# Substitutions in an antibody Fv against a Nocardia FCD domain-containing protein

The target was an FCD domain-containing protein from Nocardia, possibly a single domain of it. The site comprised its N-terminus, the helix that follows and residues from later helices.

Target sequence: MTWTELHQRTDIVHTVLARAQVDPNDPGLFAGLPDLDRLFGGVDGLLRALANRWDNHLRVKVEQAEFDGKTLVEAYLELAAEQPALRALLDAHTAIGQTTRDRALAR

Starting Fv: VH: EVQLLESGGGLVQPGGSLRLSCAASGFLIGIYHAMWVRQAPGKGLEWVSGIDGDEDHQVYADSVKGRFTISRDNSKNTLYLQMNSLRAEDTAVYYCAYERKKLGSSDKTDIWGQGTMVTVSS VL: DIQMTQSPSTLSASVGDRVTITCRASQSVSNNLAWYQQKPGKAPKLLIYKASNLESGVPSRFSGSGSGTEFTLTISSLQPDDFATYYCQQSYYNITFGQGTKVEIK

Folding the sequences together gives this model.
């Protein structure tokens, strides 16, 4: 993978998140994404990449929250407020999205 | 205060190896795109390698592909560059740098380290 | 590879001068261009990103313009702190830098 391909992947992510900000259930949410199959292996690969992005960002938030004396739930809610489109997309389109939320809130 | 501190530079013979470290303080590295950029003495800047902040995908300039490996350890808040099969043309100051992107807003490399010198000479 | 060619390579100027540095890409890089300042023994410092956006904390005398293949960095009134080397960098493809423009005291 080249640095250009990483930025092309980021552009696809930004496009989909912008669409999800308007409507996470948009029937065209994943339409017309240049090189989606090559860059992500299709929509399933893109959804896995988005779930991994959430998990990495949440891990950093939880580490900071522990330092700051905040709870896991507070860390989750802060991330959800910062990245509402990503959370909404994952909730609407993946079992992983539901599982990740359930794990964070159960703690 | 946000800071990056490179270490691990030095003098090495051709064909040798070095591992550079880039320790971050003031922010957690795990969500940001990172890179190594080098500058040969009296020359311009050359991008060497990058790693994404989402899934740790690595990318390399053609001049270093197969010889250099970028990695990071989030538990130590540290970025690494493993350099193998070193050549004289790899002699440079090596900088680490981060892109602290806002989600979906813009790409910018706004945090740089001070650099560490690597000299490859017989 | 995208070649980035800066002009001029060296520039002599006095405090108060208007300074213009150009950067030409061998292919279109859209607006994915950044400008960096570097002083001897120091790391590069970001000035401009996405061709025209001023980085936080950078003085307003710096401005960037252009798109596609031709880009310009302008310093409206050169200050003593501005004597340095300036690099353009594209990120539309694999990252490449211009060769640098050294701004020296006249």
């Amino acid at each position: 993978m080249t640095w250009t391909e990483l930025h092309q992947r980021t552009d696809i992510v930004h496009t989909v998140l912008a669409r999800a900000q308007v409507d996470p259930n948009d029937p065209g949410l994943f339409a017309g994404l240049p090189d989606l199959d090559r860059l992500f292996g299709g929509v399933d690969g893109l959804l896995r990449a988005l779930a991994n992005r959430w998990d990495n960002h949440l891990r950093v938030k939880v580490e900071q929250a522990e330092f700051d004396g905040k709870t896991l739930v507070e860390a989750y809610l802060e991330l959800a407020a910062e990245q509402p489109a990503l959370r909404a997309l994952l909730d609407a389109h993946t079992a992983i999205g539901q599982t990740t939320r359930d794990r964070a809130l159960a703690r | 205060e946000v800071q990056l501190l490179e270490s691990g530079g030095g003098l090495v013979q051709p064909g040798g190896s070095l591992r550079l470290s880039c320790a971050a303080s003031g922010f957690l590295i795990g969500i940001y795109h990172a890179m190594w950029v080098r500058q040969a003495p009296g020359k311009g800047l050359e991008w060497v390698s990058g790693i994404d902040g989402d899934e740790d995908h690595q990318v390399y300039a053609d001049s270093v592909k197969g010889r250099f490996t970028i990695s990071r350890d989030n538990s130590k808040n540290t970025l690494y560059l493993q350099m193998n099969s070193l050549r004289a043309e790899d002699t440079a100051v090596y900088y680490c740098a981060y892109e602290r992107k806002k989600l979906g807003s813009s790409d910018k490399t706004d945090i740089w380290g001070q650099g560490t010198m690597v000299t490859v000479s017989s | 590879d995208i070649q980035m060619t800066q002009s001029p390579s060296t520039l002599s100027a006095s405090v108060g001068d208007r300074v213009t540095i150009t950067c030409r890409a061998s292919q279109s890089v859209s607006n994915n261009l950044a400008w960096y300042q570097q002083k001897p023994g120091k790391a590069p410092k970001l000035l401009i990103y996405k061709a025209s956006n001023l980085e936080s904390g950078v003085p307003s005398r710096f401005s960037g313009s252009g798109s596609g293949t031709e880009f310009t960095l302008t310093i409206s009134s050169l200050q003593p702190d501005d004597f340095a080397t300036y690099y353009c960098q594209q990120s539309y493809y694999n990252i490449t830098f211009g060769q640098g423009t050294k701004v020296e005291i006249k």

Structures and effects on binding all came from computation, and none was measured experimentally. Numbering ran sequentially along each chain. Each variant was compared with the reference, the best design up to that point.

## Heavy-chain Ser28 and Gly55

Serine in place of heavy-chain Leu28 (CDR-H1), with glycine in place of Glu55 (CDR-H2), was predicted to strengthen binding, and both were retained. The starting Fv had no reliable docked position, whereas this variant could be placed. Neither new residue touched the target consistently, so any benefit was probably indirect.

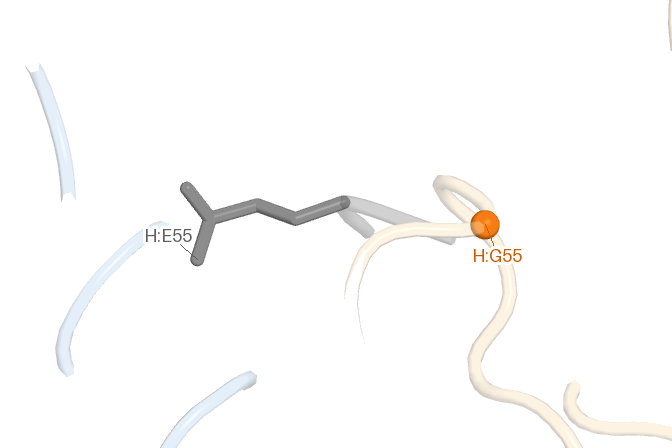
Glycine (orange) in place of heavy-chain Glu55 (gray), with no target residue (blue in close-ups) near enough to draw. Throughout, dashed lines are the polar contacts of just the one model drawn; some don't hold up in repeat predictions, and the text doesn't count them.

## Heavy-chain Asn57

Predicted binding strengthened with asparagine in place of heavy-chain His57 (CDR-H2), giving a new reference. Histidine had packed against target Met1, Leu6 and Arg9 and hydrogen-bonded to Arg9. Asparagine kept all but the Arg9 packing, and heavy-chain Asp52 gained a hydrogen bond to target Thr10, which may have contributed.

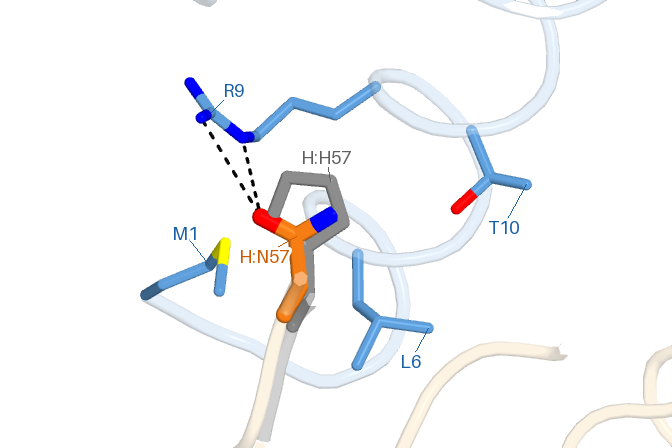
Asparagine in place of heavy-chain His57, with target Met1, Leu6, Arg9 and Thr10.

## Heavy-chain Ala50; light-chain Phe91, Leu92 and Glu93

Alanine in place of heavy-chain Gly50 (CDR-H2), with phenylalanine, leucine and glutamate in place of light-chain Ser91, Tyr92 and Tyr93 (CDR-L3), was predicted to weaken binding greatly. Gly50 had grazed target Trp3 and Leu6, while the light-chain backbone had hydrogen-bonded to target Trp3 and Thr4. The variant could not be placed reliably, and no single cause was identifiable.

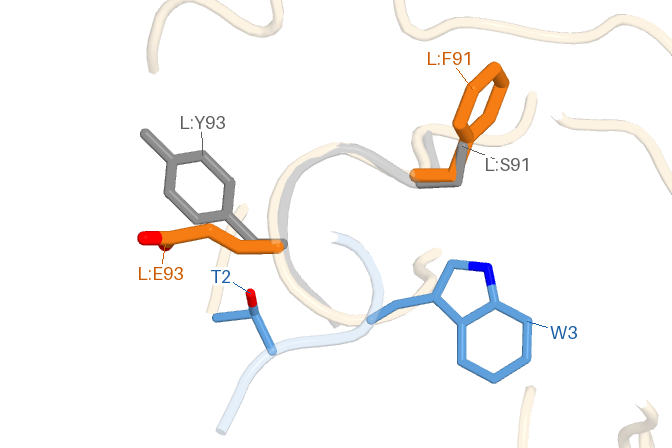
Glutamate and phenylalanine in place of light-chain Tyr93 and Ser91, overlaid on the reference pose near target Thr2 and Trp3.

## Heavy-chain Ser52 and Gly107; light-chain Leu32 and His91

Serine and glycine in place of heavy-chain Asp52 and Asp107, with leucine and histidine in place of light-chain Asn32 and Ser91, left predicted binding about unchanged and were not kept. Ser52 still packed on target Leu6 but lacked the Thr10 hydrogen bond. Faint contacts from positions 107 and 32 vanished, as did heavy-chain Asp54's bond to target His14. His91 preserved the backbone bond to target Thr4, and light-chain Tyr93 added another, possibly compensating.

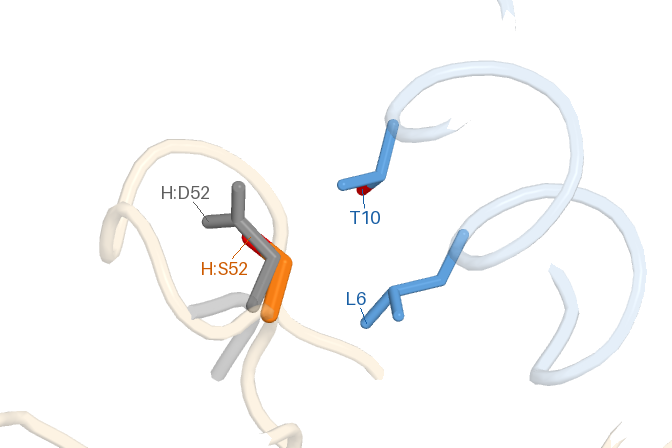
Serine in place of heavy-chain Asp52, with target Leu6 and Thr10.

## Heavy-chain Glu56

Glutamate in place of heavy-chain Asp56 (CDR-H2) was predicted to weaken binding. Aspartate had formed a salt bridge with target Arg53 and a hydrogen bond to target His57. Glutamate only brushed target Arg53 and Asn56, suggesting that its extra length misplaced the charge. Light-chain Tyr93 also lost its backbone bond to target Trp3.

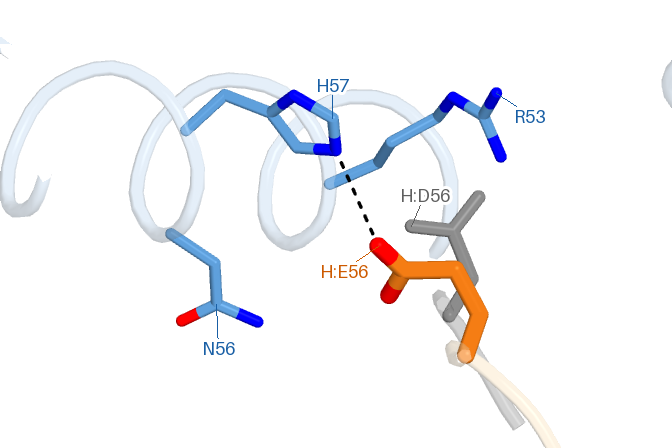
Glutamate in place of heavy-chain Asp56, with target Arg53, Asn56 and His57.

## Heavy-chain Gly56; light-chain Gly92

Glycine in place of both heavy-chain Asp56 and light-chain Tyr92 sharply weakened predicted binding. Gly92 still bonded to target Thr4 through its backbone, but Gly56 could not replace the interactions with target Arg53 and His57. The missing carboxylate was a likely cause, although added flexibility in either loop may have mattered.

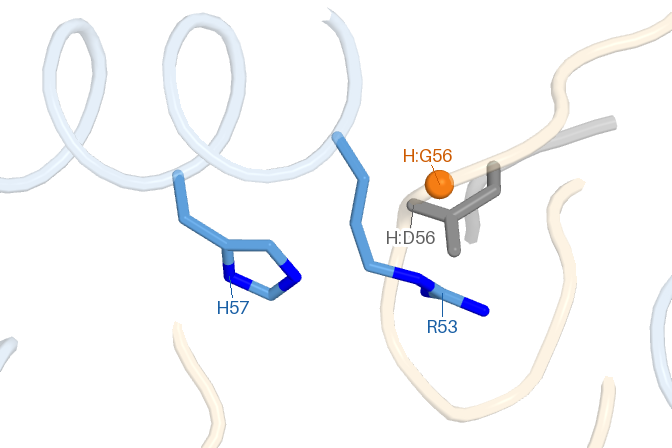
Glycine in place of heavy-chain Asp56, with target Arg53 and His57.

## Heavy-chain Asp31 and Trp57

Aspartate in place of heavy-chain Ile31 (CDR-H1) and tryptophan in place of Asn57 were together predicted to strengthen binding and were carried forward. Position 31 had no persistent contact before or after. Tryptophan gave up the hydrogen bond to target Arg9 but spread across Met1, Leu6, Arg9, Thr10, Val13 and Phe40, a largely nonpolar patch suited to an indole ring. Heavy-chain Glu99 and Leu103 gained packing on target His7 and Asp11, respectively, while hydrogen bonds to Thr10 and His14 were lost.

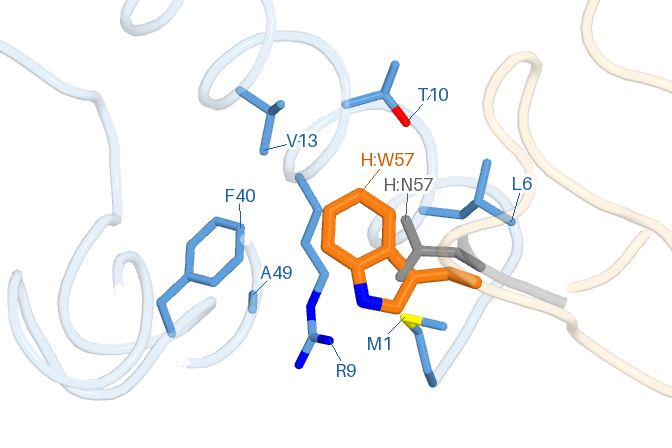
Tryptophan in place of heavy-chain Asn57, with target Met1, Leu6, Arg9, Thr10, Val13 and Phe40.

## Heavy-chain His57

Histidine in place of heavy-chain Trp57 was predicted to weaken binding markedly. The smaller ring reached target Met1, Leu6 and Arg9, but no longer Thr10, Val13 or Phe40. This single substitution pointed to the value of covering the whole patch, although size alone could not explain why asparagine had also outperformed histidine.

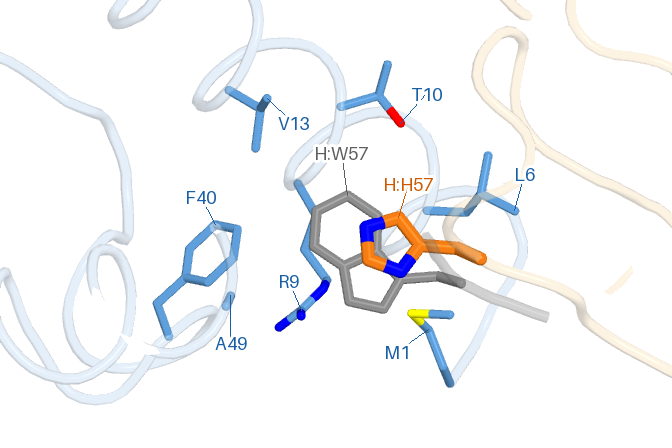
Histidine in place of heavy-chain Trp57, with target Met1, Leu6, Arg9, Thr10, Val13 and Phe40.

## Heavy-chain Arg59 and Leu104; light-chain Thr93 and Ser94

Arginine and leucine in place of heavy-chain Val59 and Gly104, with threonine and serine in place of light-chain Tyr93 and Asn94, greatly weakened predicted binding. No dependable pose remained. Val59 had packed on target Met1, Thr2, Trp3 and Leu6, and Asn94 had hydrogen-bonded to the Trp3 backbone; the other replaced residues touched only lightly. Arginine may have been too long and charged for this surface, but its effect was not isolated.

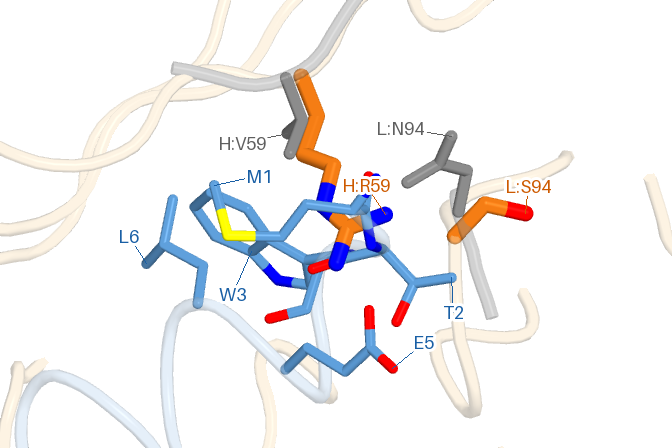
Arginine in place of heavy-chain Val59 and serine in place of light-chain Asn94, overlaid on the reference pose near target Met1, Thr2, Trp3 and Leu6.

## Heavy-chain Trp34 and Tyr50

With tryptophan in place of heavy-chain Ala34 (CDR-H1) and tyrosine in place of Gly50, binding was predicted to weaken substantially. Both original residues had grazed target Trp3. Trp34 made no lasting contact, whereas Tyr50 packed on target Thr2, Trp3 and Leu6 and hydrogen-bonded to the Met1 and Trp3 backbone. However, heavy-chain Val59 lost packing and Asp56 lost its salt bridge, suggesting that the added bulk displaced more useful interactions.

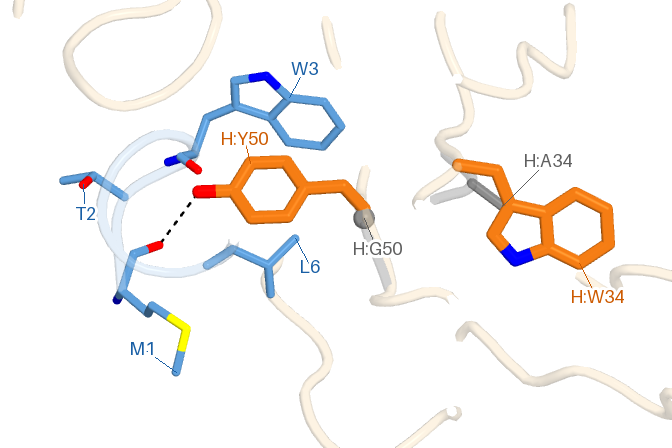
Tyrosine and tryptophan in place of heavy-chain Gly50 and Ala34, with target Met1, Thr2, Trp3 and Leu6.

## Heavy-chain Asp50 and Val99

Aspartate in place of heavy-chain Gly50, with valine in place of Glu99 (CDR-H3), was predicted to weaken binding severely. Asp50 made no consistent contact, and Val99 packed on target Trp3 but could not reproduce glutamate's hydrogen bond to His7. The pose shifted, costing heavy-chain His33 its packing on target His7 and Thr10, and Met35 its packing on Trp3.

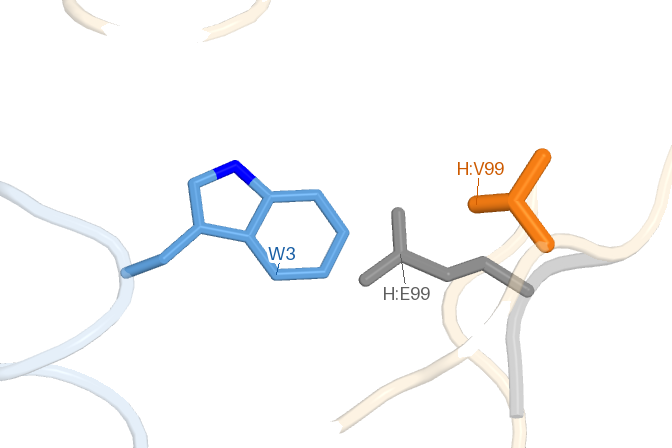
Valine in place of heavy-chain Glu99 beside target Trp3, with the reference overlaid on the new pose.

## Heavy-chain Phe59; light-chain Asn91

Predicted binding weakened greatly with phenylalanine in place of heavy-chain Val59 and asparagine in place of light-chain Ser91. Phe59 reached the same residues as valine, but Asn91 lacked the backbone bond to target Thr4. Heavy-chain Trp57 lost target Leu6, and light-chain Asn94 lost its bond to Trp3. Despite gains elsewhere, crowding by the larger ring was a plausible explanation.

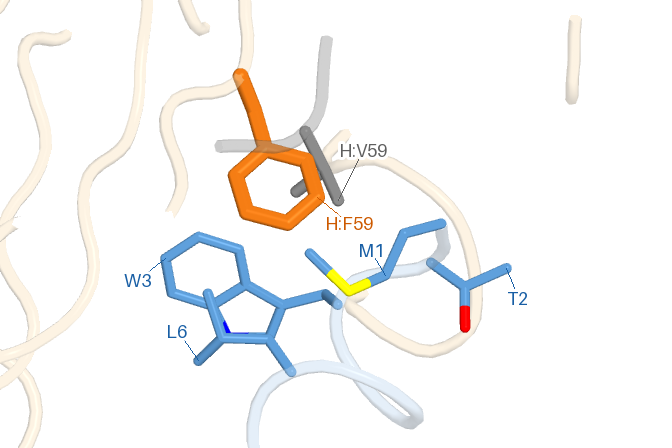
Phenylalanine in place of heavy-chain Val59, with target Met1, Thr2, Trp3 and Leu6.

## Heavy-chain His101 and Asp103

Histidine and aspartate in place of heavy-chain Lys101 and Leu103 (CDR-H3) had little predicted effect on binding and were not retained. His101 gained a faint contact with target His7, and Asp103 lost leucine's packing on target Asp11. That packing may have been dispensable, or offset by heavy-chain His33 and Asp54 regaining target Leu6 and His14.

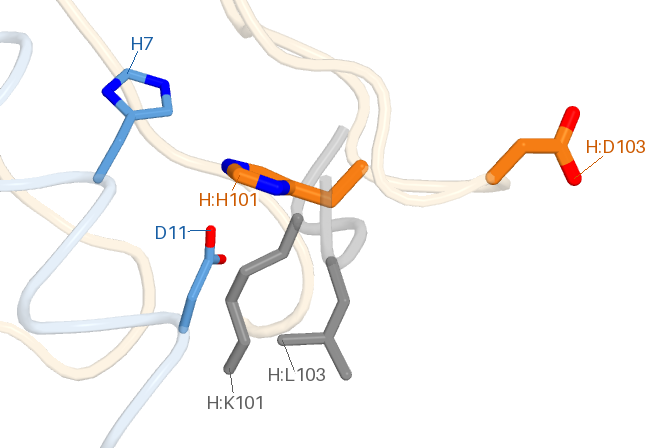
Aspartate and histidine in place of heavy-chain Leu103 and Lys101, overlaid on the new pose with target His7 and Asp11.

## Heavy-chain Val30, Pro53 and Tyr103; light-chain Ser93

Valine, proline and tyrosine in place of heavy-chain Gly30, Gly53 and Leu103, with serine in place of light-chain Tyr93, were predicted to strengthen binding and became the reference. Val30 made no persistent contact. Pro53 added packing on target Thr10, and Tyr103 lay against Thr10 and His14 instead of Asp11. Ser93 replaced tyrosine's glancing contacts with backbone hydrogen bonding to target Thr4, and heavy-chain His33 gained a bond to Thr10. Fuller coverage of the helix probably helped, though no substitution could be credited individually.

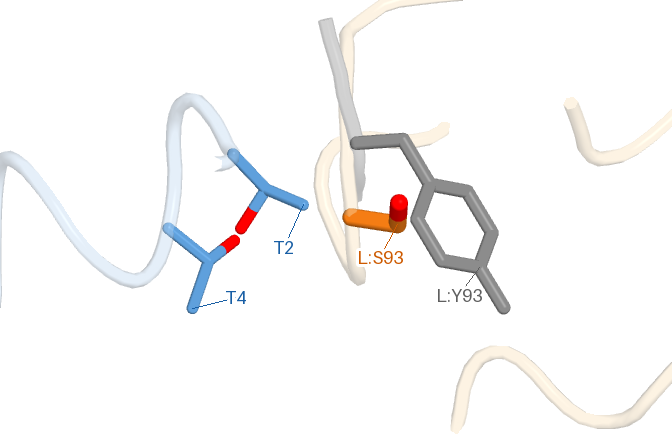
Serine in place of light-chain Tyr93, with target Thr2 and Thr4.

## Heavy-chain Tyr99

Tyrosine in place of heavy-chain Glu99 was predicted to weaken binding. It still packed on target Trp3 but lost glutamate's hydrogen bonds to Trp3 and His7, and heavy-chain Met35 lost contact with Trp3. As with valine, packing apparently could not replace a well-placed carboxylate.

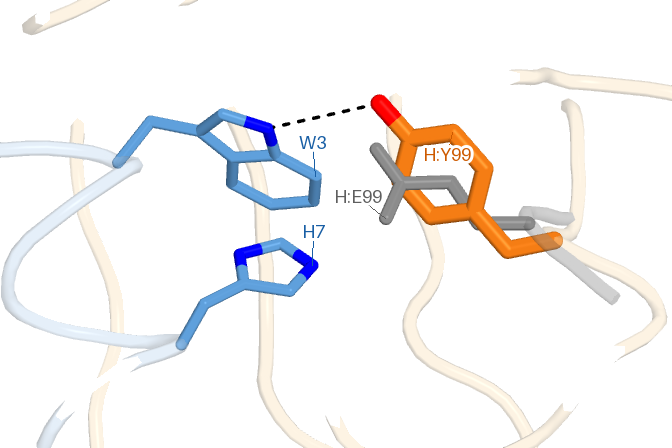
Tyrosine in place of heavy-chain Glu99, with target Trp3 and His7.

## The final design and the target's preferences

The best design carried heavy-chain Ser28, Val30, Asp31, Pro53, Gly55, Trp57 and Tyr103, and light-chain Ser93. Its interface was modelled with confidence, and its predicted binding was far stronger than that of the starting Fv.

Final Fv: VH: EVQLLESGGGLVQPGGSLRLSCAASGFSIVDYHAMWVRQAPGKGLEWVSGIDPDGDWQVYADSVKGRFTISRDNSKNTLYLQMNSLRAEDTAVYYCAYERKKYGSSDKTDIWGQGTMVTVSS VL: DIQMTQSPSTLSASVGDRVTITCRASQSVSNNLAWYQQKPGKAPKLLIYKASNLESGVPSRFSGSGSGTEFTLTISSLQPDDFATYYCQQSYSNITFGQGTKVEIK

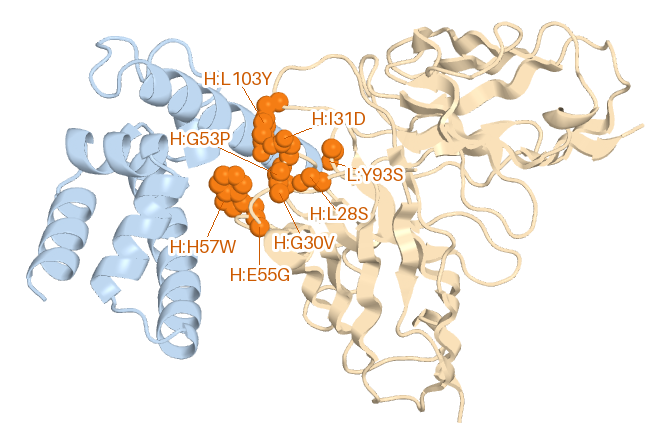
The final complex, with the target pale blue, the Fv pale orange and substituted side chains as orange spheres.

The predictions favored a close fit around target Trp3, supplied by heavy-chain His33, Met35, Trp47 and Val59 and light-chain Ile95, with light-chain residues 91 to 94 hydrogen-bonding to target Trp3 and Thr4. On the heavy chain, they favored tryptophan at 57 over target Met1, Leu6, Arg9 and Phe40; aspartate at 56, joining Asp54 against target Arg53; and glutamate at 99 to accept hydrogen bonds from target Trp3 and His7. Heavy-chain Pro53 and Tyr103, covering target Thr10 and His14, were supported only in combination with other substitutions.

The predictions disfavored histidine at heavy-chain 57 and lengthening or removing the acid at 56, as well as replacing the acid at 99. Every variant that enlarged heavy-chain Gly50 or Val59 also fared much worse, always alongside other changes, so small residues there appeared the safer choice.